# A helical minibinder against an RNA-binding S4 domain-containing protein

The site on this target, an RNA-binding S4 domain-containing protein from Actinomycetota, is crowded with arginines, interspersed with a tryptophan, leucines and small polar residues. A binder has to cover the greasy patches while accommodating flexible, positively charged side chains that are costly to strip of water. All structures here are computed, and each effect on binding is a call based on a predicted interface rather than a measurement.

Target sequence: MRVDVWLWAVRLAKSRSVATAWCRAGHVRVNGSRVKPASSVKVGDTVEFRTDRDRVVDVVALLPRRVGAPEAVKAYVDRSPAPLPREYVAPAGVRDRGTGRPTKRERRALDRLRGRD

Starting binder: SSEYVYGQIFEIAHALQGLADEVGDPEAMRYGDILMELAERAYDNGDYERLLRLRRRLRRYLRRWRRRERRRRQQ

Computed backbone of the complex, before any changes:
């Protein structure tokens, strides 16, 4: 299963694009090695990634799709270090591939999704 | 069934987003994100008709996207 899809499916990333961007930025490691978005994960792998803090999780299950939070937390064991006090934690930057204003074509496609359904 | 159609949407959207990432198309990445958010809501609400409409729109988007990519590669 692709690591970027897995991170999204278990609700560790808010979107597929965020998970993909983490991998491209070098913020994701599987068993100690940096990975591509398309890199595979399997049960028993250790996934390290950075959000506003360092995260370390062990893969317990692969999921065929994104699931609700109760199921998602069962798919991994969280071994992340304790966070620093809130006053001292700076947000970690994660770049989305898309920033700025949508193009004309993109706007029409998004409007069709939101307006026609 | 709603589960079947949702599973198809999942597979098609992640195929689209995998290809879009390979060529660096952030517009298609955002489209896939929003479509999956809407599909998840429709699935959770049992809205089978909306799932069908979303699958149709996703298929149409991917077809048009592939045609645009073929033209770009001819250059």

A script chooses the substitutions, and each round is compared with the parent sequence, meaning the best design up to that point.

## Helix 1 along the target's arginines

Round 1 combines Gly18→Asn, in binder helix 1, with Leu38→Tyr, in helix 2. Gly18 only grazes target Arg2 and Arg16, while Leu38 rests on target Leu113. The modeled complex suggests that the pair tightens binding, and both enter the parent sequence.

Asn18 lies against target Arg2 and hydrogen-bonds to Arg16, and binder Asp33 gains a bond to the Arg16 backbone. Tyr38 finds no consistent partner here. The new amide is a plausible cause, but neither substitution is tested alone.

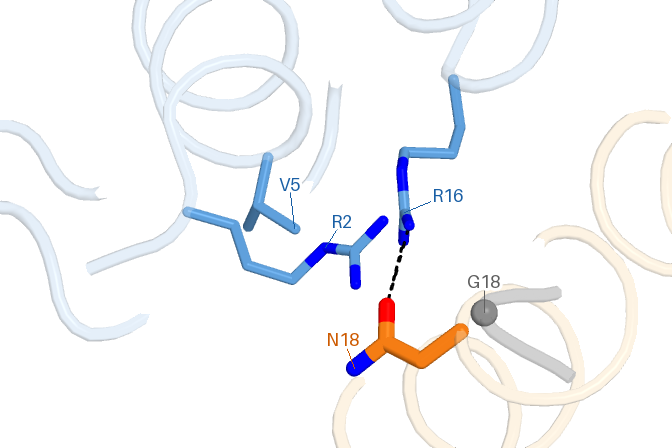
Gly18→Asn beside target Arg2, Val5 and Arg16, with the old residue gray, the new one orange and the target's residues blue. Only one of the repeated predictions is pictured each time, with dashes for its possible hydrogen bonds; a bond that most other predictions lack is treated as absent in the text.

Round 2 makes Gln17→Asn, shortening a side chain that leans on target Arg16. Of the two designs, the better predicted binder is the parent sequence. Asn17 still touches Arg16, but binder Asp33 loses its bond to that residue's backbone, so the shorter reach may unsettle the local fit.

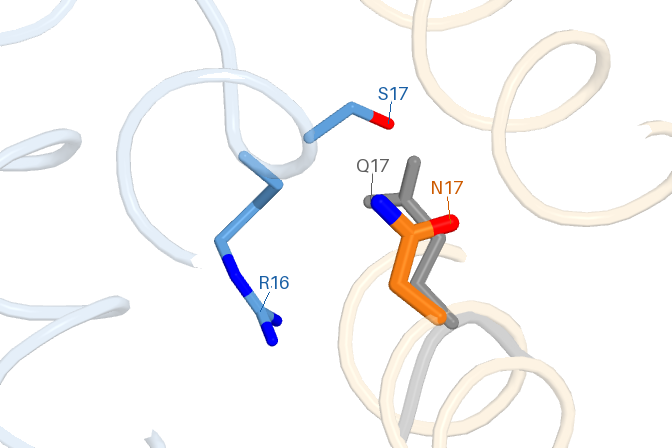
Gln17→Asn near target Arg16 and Ser17, with the parent laid onto the new pose.

In round 3, Asp21→Tyr replaces a carboxylate that forms salt bridges with target Arg2 and Arg24 and touches Thr20. The computed outcome is a loss of binding. The ring contacts target Thr20, Arg24 and Pro37, but this packing, even with new contacts elsewhere, apparently cannot repay the lost charge pairing.

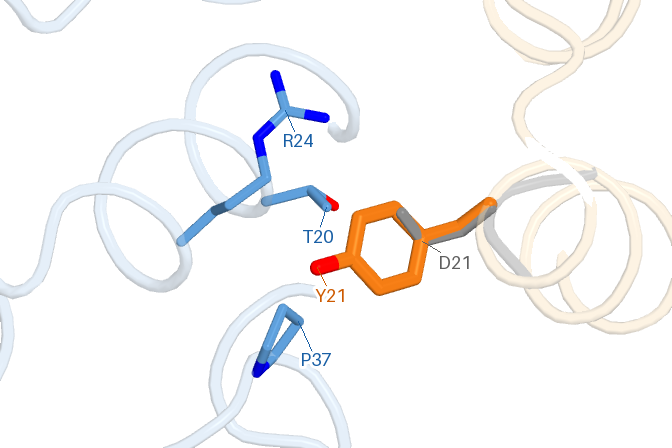
Asp21→Tyr among target Thr20, Arg24 and Pro37, with the parent laid onto the new pose.

Round 4 tries Asn18→Ile, exchanging the amide that meets target Arg2 and Arg16 for a branched hydrocarbon. With this substitution, predicted affinity falls steeply. The variant has no reliable placement on the target, so its contacts cannot be read. Isoleucine cannot accept a hydrogen bond from arginine, which may be the trouble.

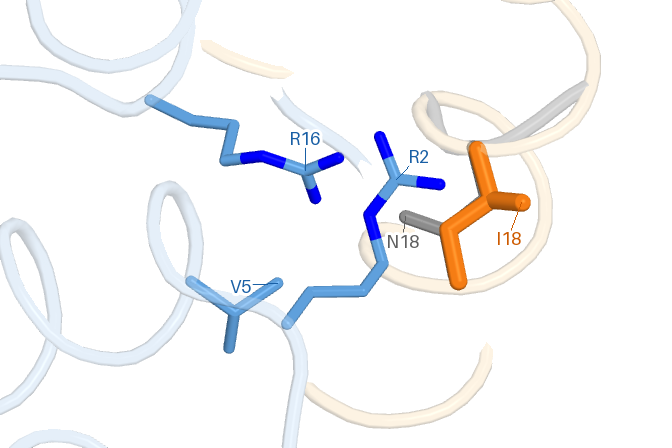
Asn18→Ile near target Arg2, Val5 and Arg16, with the variant laid onto the parent's pose.

## The surface around target Arg16 and Trp8

Round 5 makes Asp33→Glu in helix 2. The aspartate sits against target Ser15 and Ser17, hydrogen-bonding to the Ser17 side chain and the backbone of Arg16 and Ser17. With the glutamate included, the binder is expected to underperform the parent sequence by a wide margin.

Glu33 keeps the bonds to target Ser17 but loses Ser15 and the Arg16 backbone. The charge is unchanged, so length is the likely problem: backbone groups have little freedom to follow a displaced carboxylate.

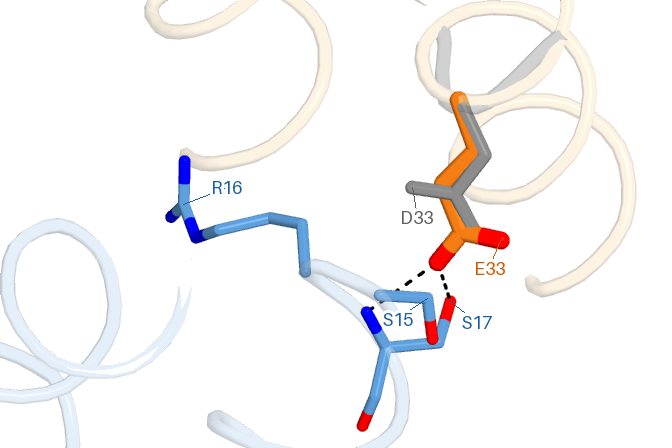
Asp33→Glu at target Ser15, Arg16 and Ser17, with the parent laid onto the new pose.

Round 6 puts Asn18→Tyr at the binder's contact with target Arg2 and Arg16. The model suggests that this greatly loosens binding, and it yields no trustworthy arrangement of the complex. Tyrosine can hydrogen-bond, but its hydroxyl probably sits too far out to stand in for the compact amide.

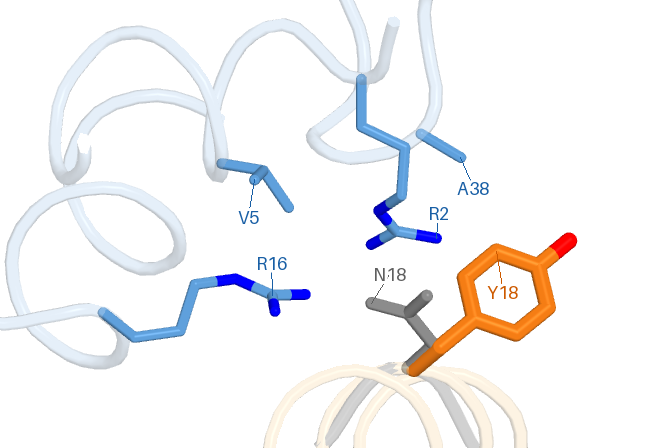
Asn18→Tyr near target Arg2, Val5, Arg16 and Ala38, with the variant laid onto the parent's pose.

Round 7 pairs Phe10→Asn with Asn18→Pro, both in helix 1. Phe10 nestles against target Trp8, Pro64 and Arg65, while Asn18 engages target Arg2 and Arg16. Between parent and variant, the prediction strongly favors the parent.

The variant's position on the target is uncertain. Removing the ring could empty a hydrophobic contact, and proline could kink the helix as well as remove the amide, but these effects cannot be separated.

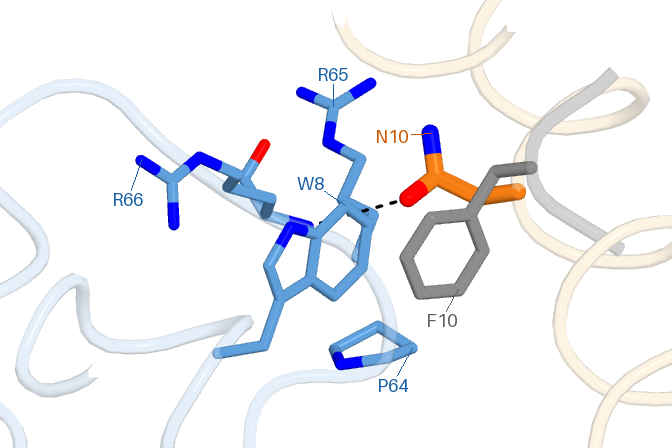
Phe10→Asn beside target Trp8, Pro64, Arg65 and Arg66.

In round 8, Phe10→Tyr adds a hydroxyl to the ring that lies on target Trp8, Pro64 and Arg65. The predicted outcome is a gain in binding, and Tyr10 is carried forward. Its partners are the same, so the contacts do not explain the gain. A more polar ring edge may suit the arginine-rich surroundings.

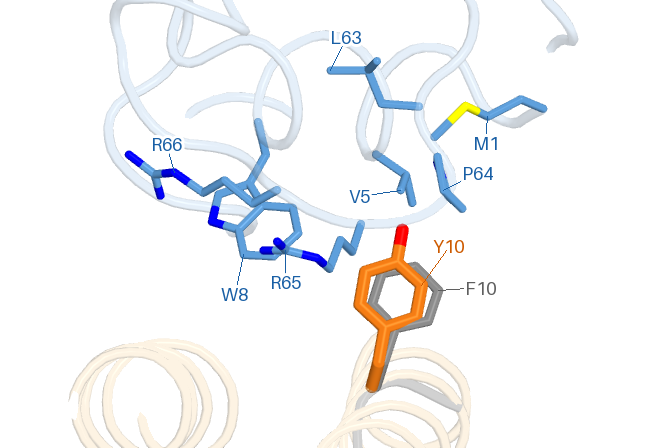
Phe10→Tyr among target Met1, Val5, Trp8, Leu63, Pro64, Arg65 and Arg66, with the parent laid onto the new pose.

Round 9 makes His14→Asn, one helical turn along. The histidine touches target Val5 and Trp8 and hydrogen-bonds to Arg16. Here the modeled affinity climbs sharply, and Asn14 joins the parent sequence.

Asn14 retains only the bond to target Arg16. Elsewhere, binder Tyr10 reaches target Arg66, binder Asp21 meets target Pro37, and binder Arg50 bonds to the backbone of target Leu113, although binder Met29 loses a backbone bond to target Ser17. The smaller side chain may let the whole binder settle more snugly.

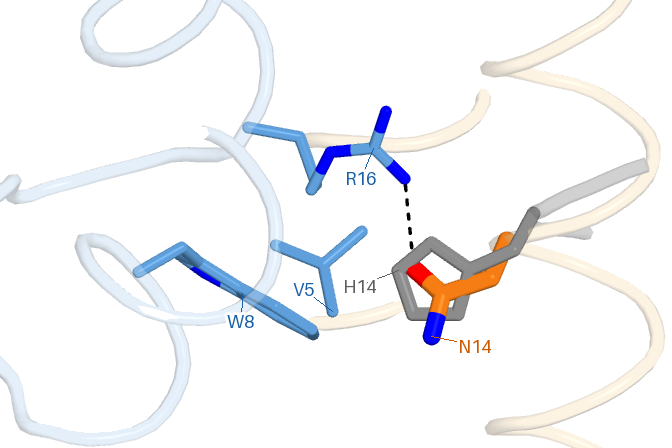
His14→Asn next to target Val5, Trp8 and Arg16.

## Acidic side chains on helices 1 and 2

Round 10 tests Asp21→Glu, lengthening the acid that pairs with target Arg2 and Arg24 and touches Thr20 and Pro37. With it, the binder is predicted to track the parent sequence closely, and Asp21 stays. Glu21 keeps all those contacts. Flexible arginine side chains can presumably adjust to the extra length, unlike the target backbone facing binder Asp33.

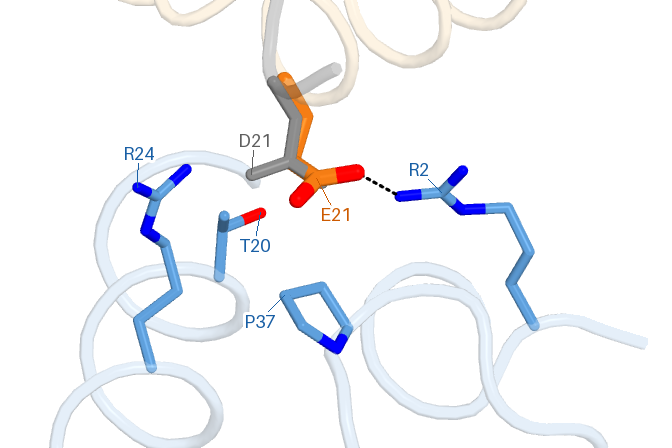
Asp21→Glu among target Arg2, Thr20, Arg24 and Pro37.

Round 11 makes Glu27→Asp in helix 2. The glutamate hydrogen-bonds to target Thr103 and lies against the similarly charged Glu106. The modeled complex suggests essentially unchanged binding, so the parent is retained. Asp27 gives up the Thr103 bond and remains beside Glu106, while binder Met29 regains its backbone bond to target Ser17. The Thr103 bond seems dispensable.

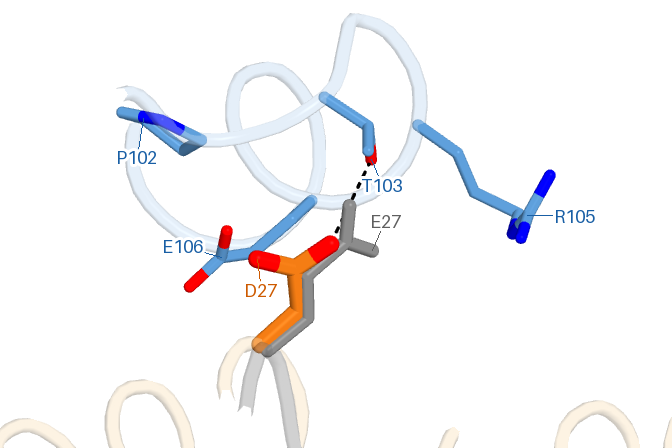
Glu27→Asp near target Pro102, Thr103, Arg105 and Glu106.

## From target Arg16 to the Leu113 patch

Round 12 combines Gln17→Arg with Tyr43→Phe. Gln17 rests on target Arg16, and Tyr43, in helix 2, just brushes target Arg65. Of the two designs, the parent sequence is by far the better predicted binder. No dependable pose emerges for the variant. Repulsion between the new arginine and target Arg16 is a reasonable suspect, though Phe43 cannot be excluded.

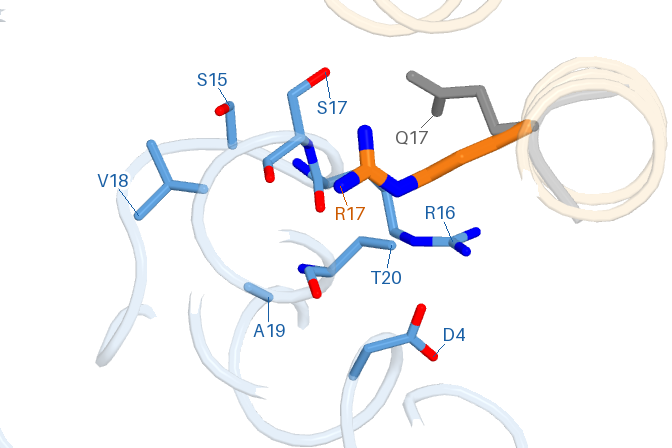
Gln17→Arg near target Asp4 and Ser15 through Thr20, with the variant laid onto the parent's pose.

Round 13 makes Gln17→Tyr, again opposite target Arg16, together with Arg57→His in helix 3, where the arginine lies across target Arg112 and Leu113. The computed outcome is no real change in binding, and neither is kept.

Tyr17 contacts target Trp8 as well as Arg16, while His57 has no lasting contact. Both changes may be minor, or a gain at one position may cancel a loss at the other.

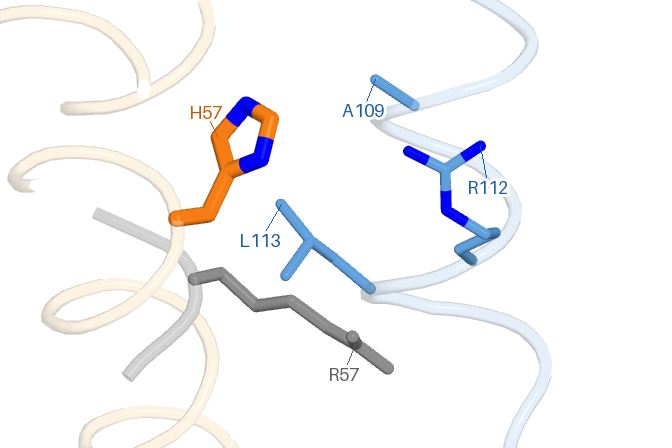
Arg57→His beside target Ala109, Arg112 and Leu113.

In round 14, Met29→Lys puts a charge on a helix 2 side chain that covers target Ser17 and Thr20. Predicted affinity slips. Lys29 hardly reaches either residue, and binder Asp21 loses its contacts with target Arg2 and Pro37. The ammonium group probably prefers water to this already positive surface.

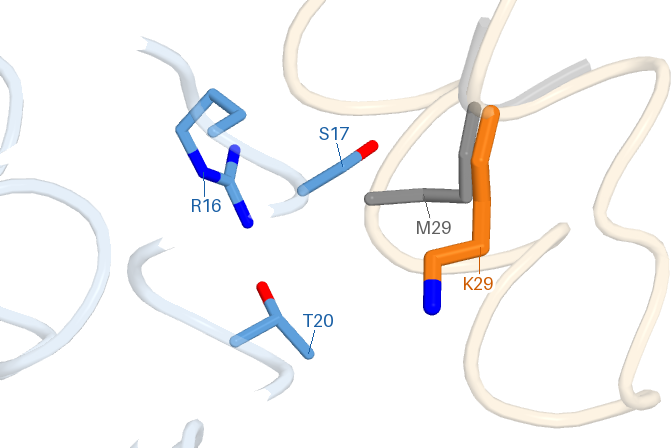
Met29→Lys near target Arg16, Ser17 and Thr20.

Round 15 tries Asp21→Phe, removing the acid that bridges to target Arg2 and Arg24. Carrying this substitution, the binder is expected to fall far behind the parent sequence. Like the earlier tyrosine, Phe21 contacts target Thr20, Arg24 and Pro37 without forming salt bridges. Since glutamate is tolerated and both rings are penalized, negative charge appears to be what matters.

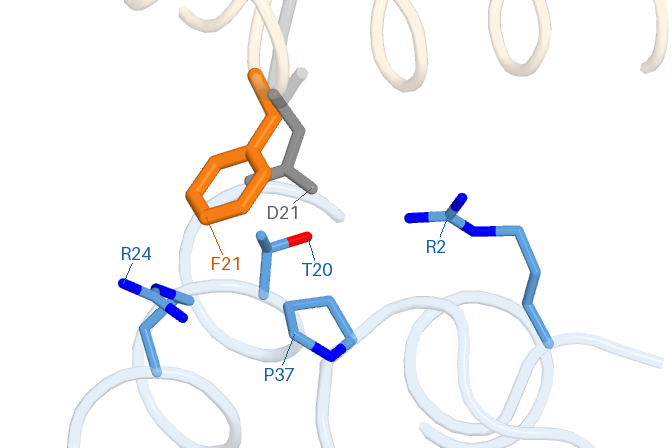
Asp21→Phe among target Arg2, Thr20, Arg24 and Pro37.

Round 16 combines Asn18→Tyr with Tyr38→Trp. In the current parent, Asn18 hydrogen-bonds to target Arg2 and Arg16, while Tyr38 lies on target Leu113 and Arg114 and bonds to the latter. The model suggests that the pair loosens binding greatly.

Tyr18 touches Arg2 but forms neither hydrogen bond, Trp38 makes no stable contact, and binder Asp21 loses its salt bridge to target Arg2. Tyr18 alone was strongly disfavored in an earlier parent, so it may suffice to explain this result. The tryptophan's share is unknown.

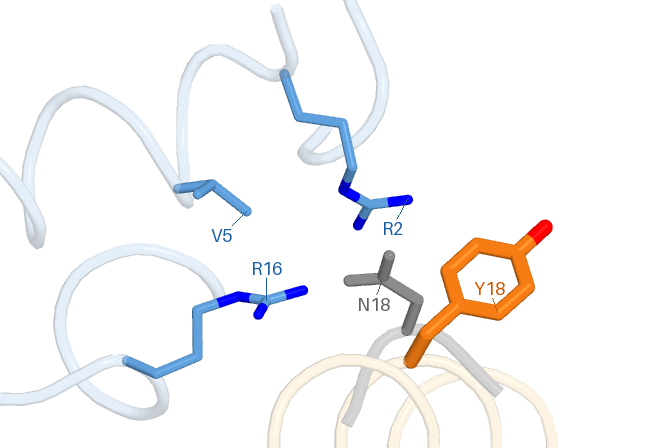
Asn18→Tyr beside target Arg2, Val5 and Arg16.

## What the target asks of a binder

The best design is the round 9 variant, carrying Phe10→Tyr, His14→Asn, Gly18→Asn and Leu38→Tyr. It is predicted to bind far better than the starting binder, with a confidently modeled interface.

Final binder: SSEYVYGQIYEIANALQNLADEVGDPEAMRYGDILMEYAERAYDNGDYERLLRLRRRLRRYLRRWRRRERRRRQQ

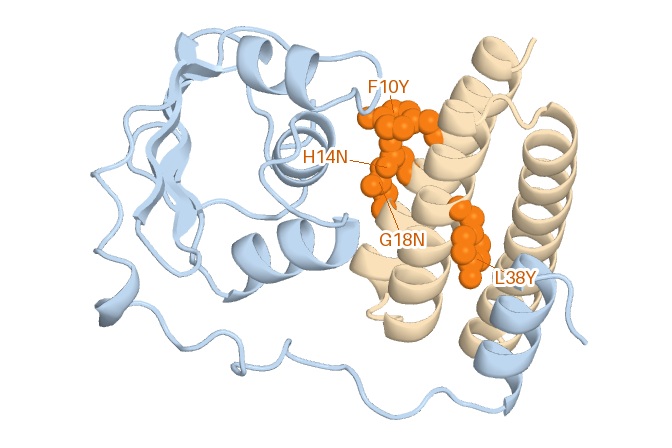
The final complex, with the target pale blue, the binder pale orange and the side chains that differ from the start as orange spheres.

The predictions favor compact, neutral hydrogen-bond partners for the target's arginines: binder Asn14 facing Arg16, and Asn18 facing Arg2 and Arg16. They favor tyrosine at binder position 10 against target Trp8 and Pro64, and an acid of either length at position 21 for target Arg2 and Arg24. Binder position 33 prefers the short reach of aspartate to the backbone of target Arg16 and Ser17. Gln17 and Met29 fare better than asparagine and lysine, respectively.

The final model also places binder Tyr31, Ile34, Leu35 and Tyr38 over the target's Leu110 and Leu113 patch, with salt bridges from binder Arg30 to target Glu106 and from binder Glu40 to target Arg11 and Arg66. None of these binder positions is tested in isolation.

The predictions argue against isoleucine or tyrosine at binder position 18, aromatic rings at 21, a longer acid at 33, and added positive charge near target Arg16 and Ser17.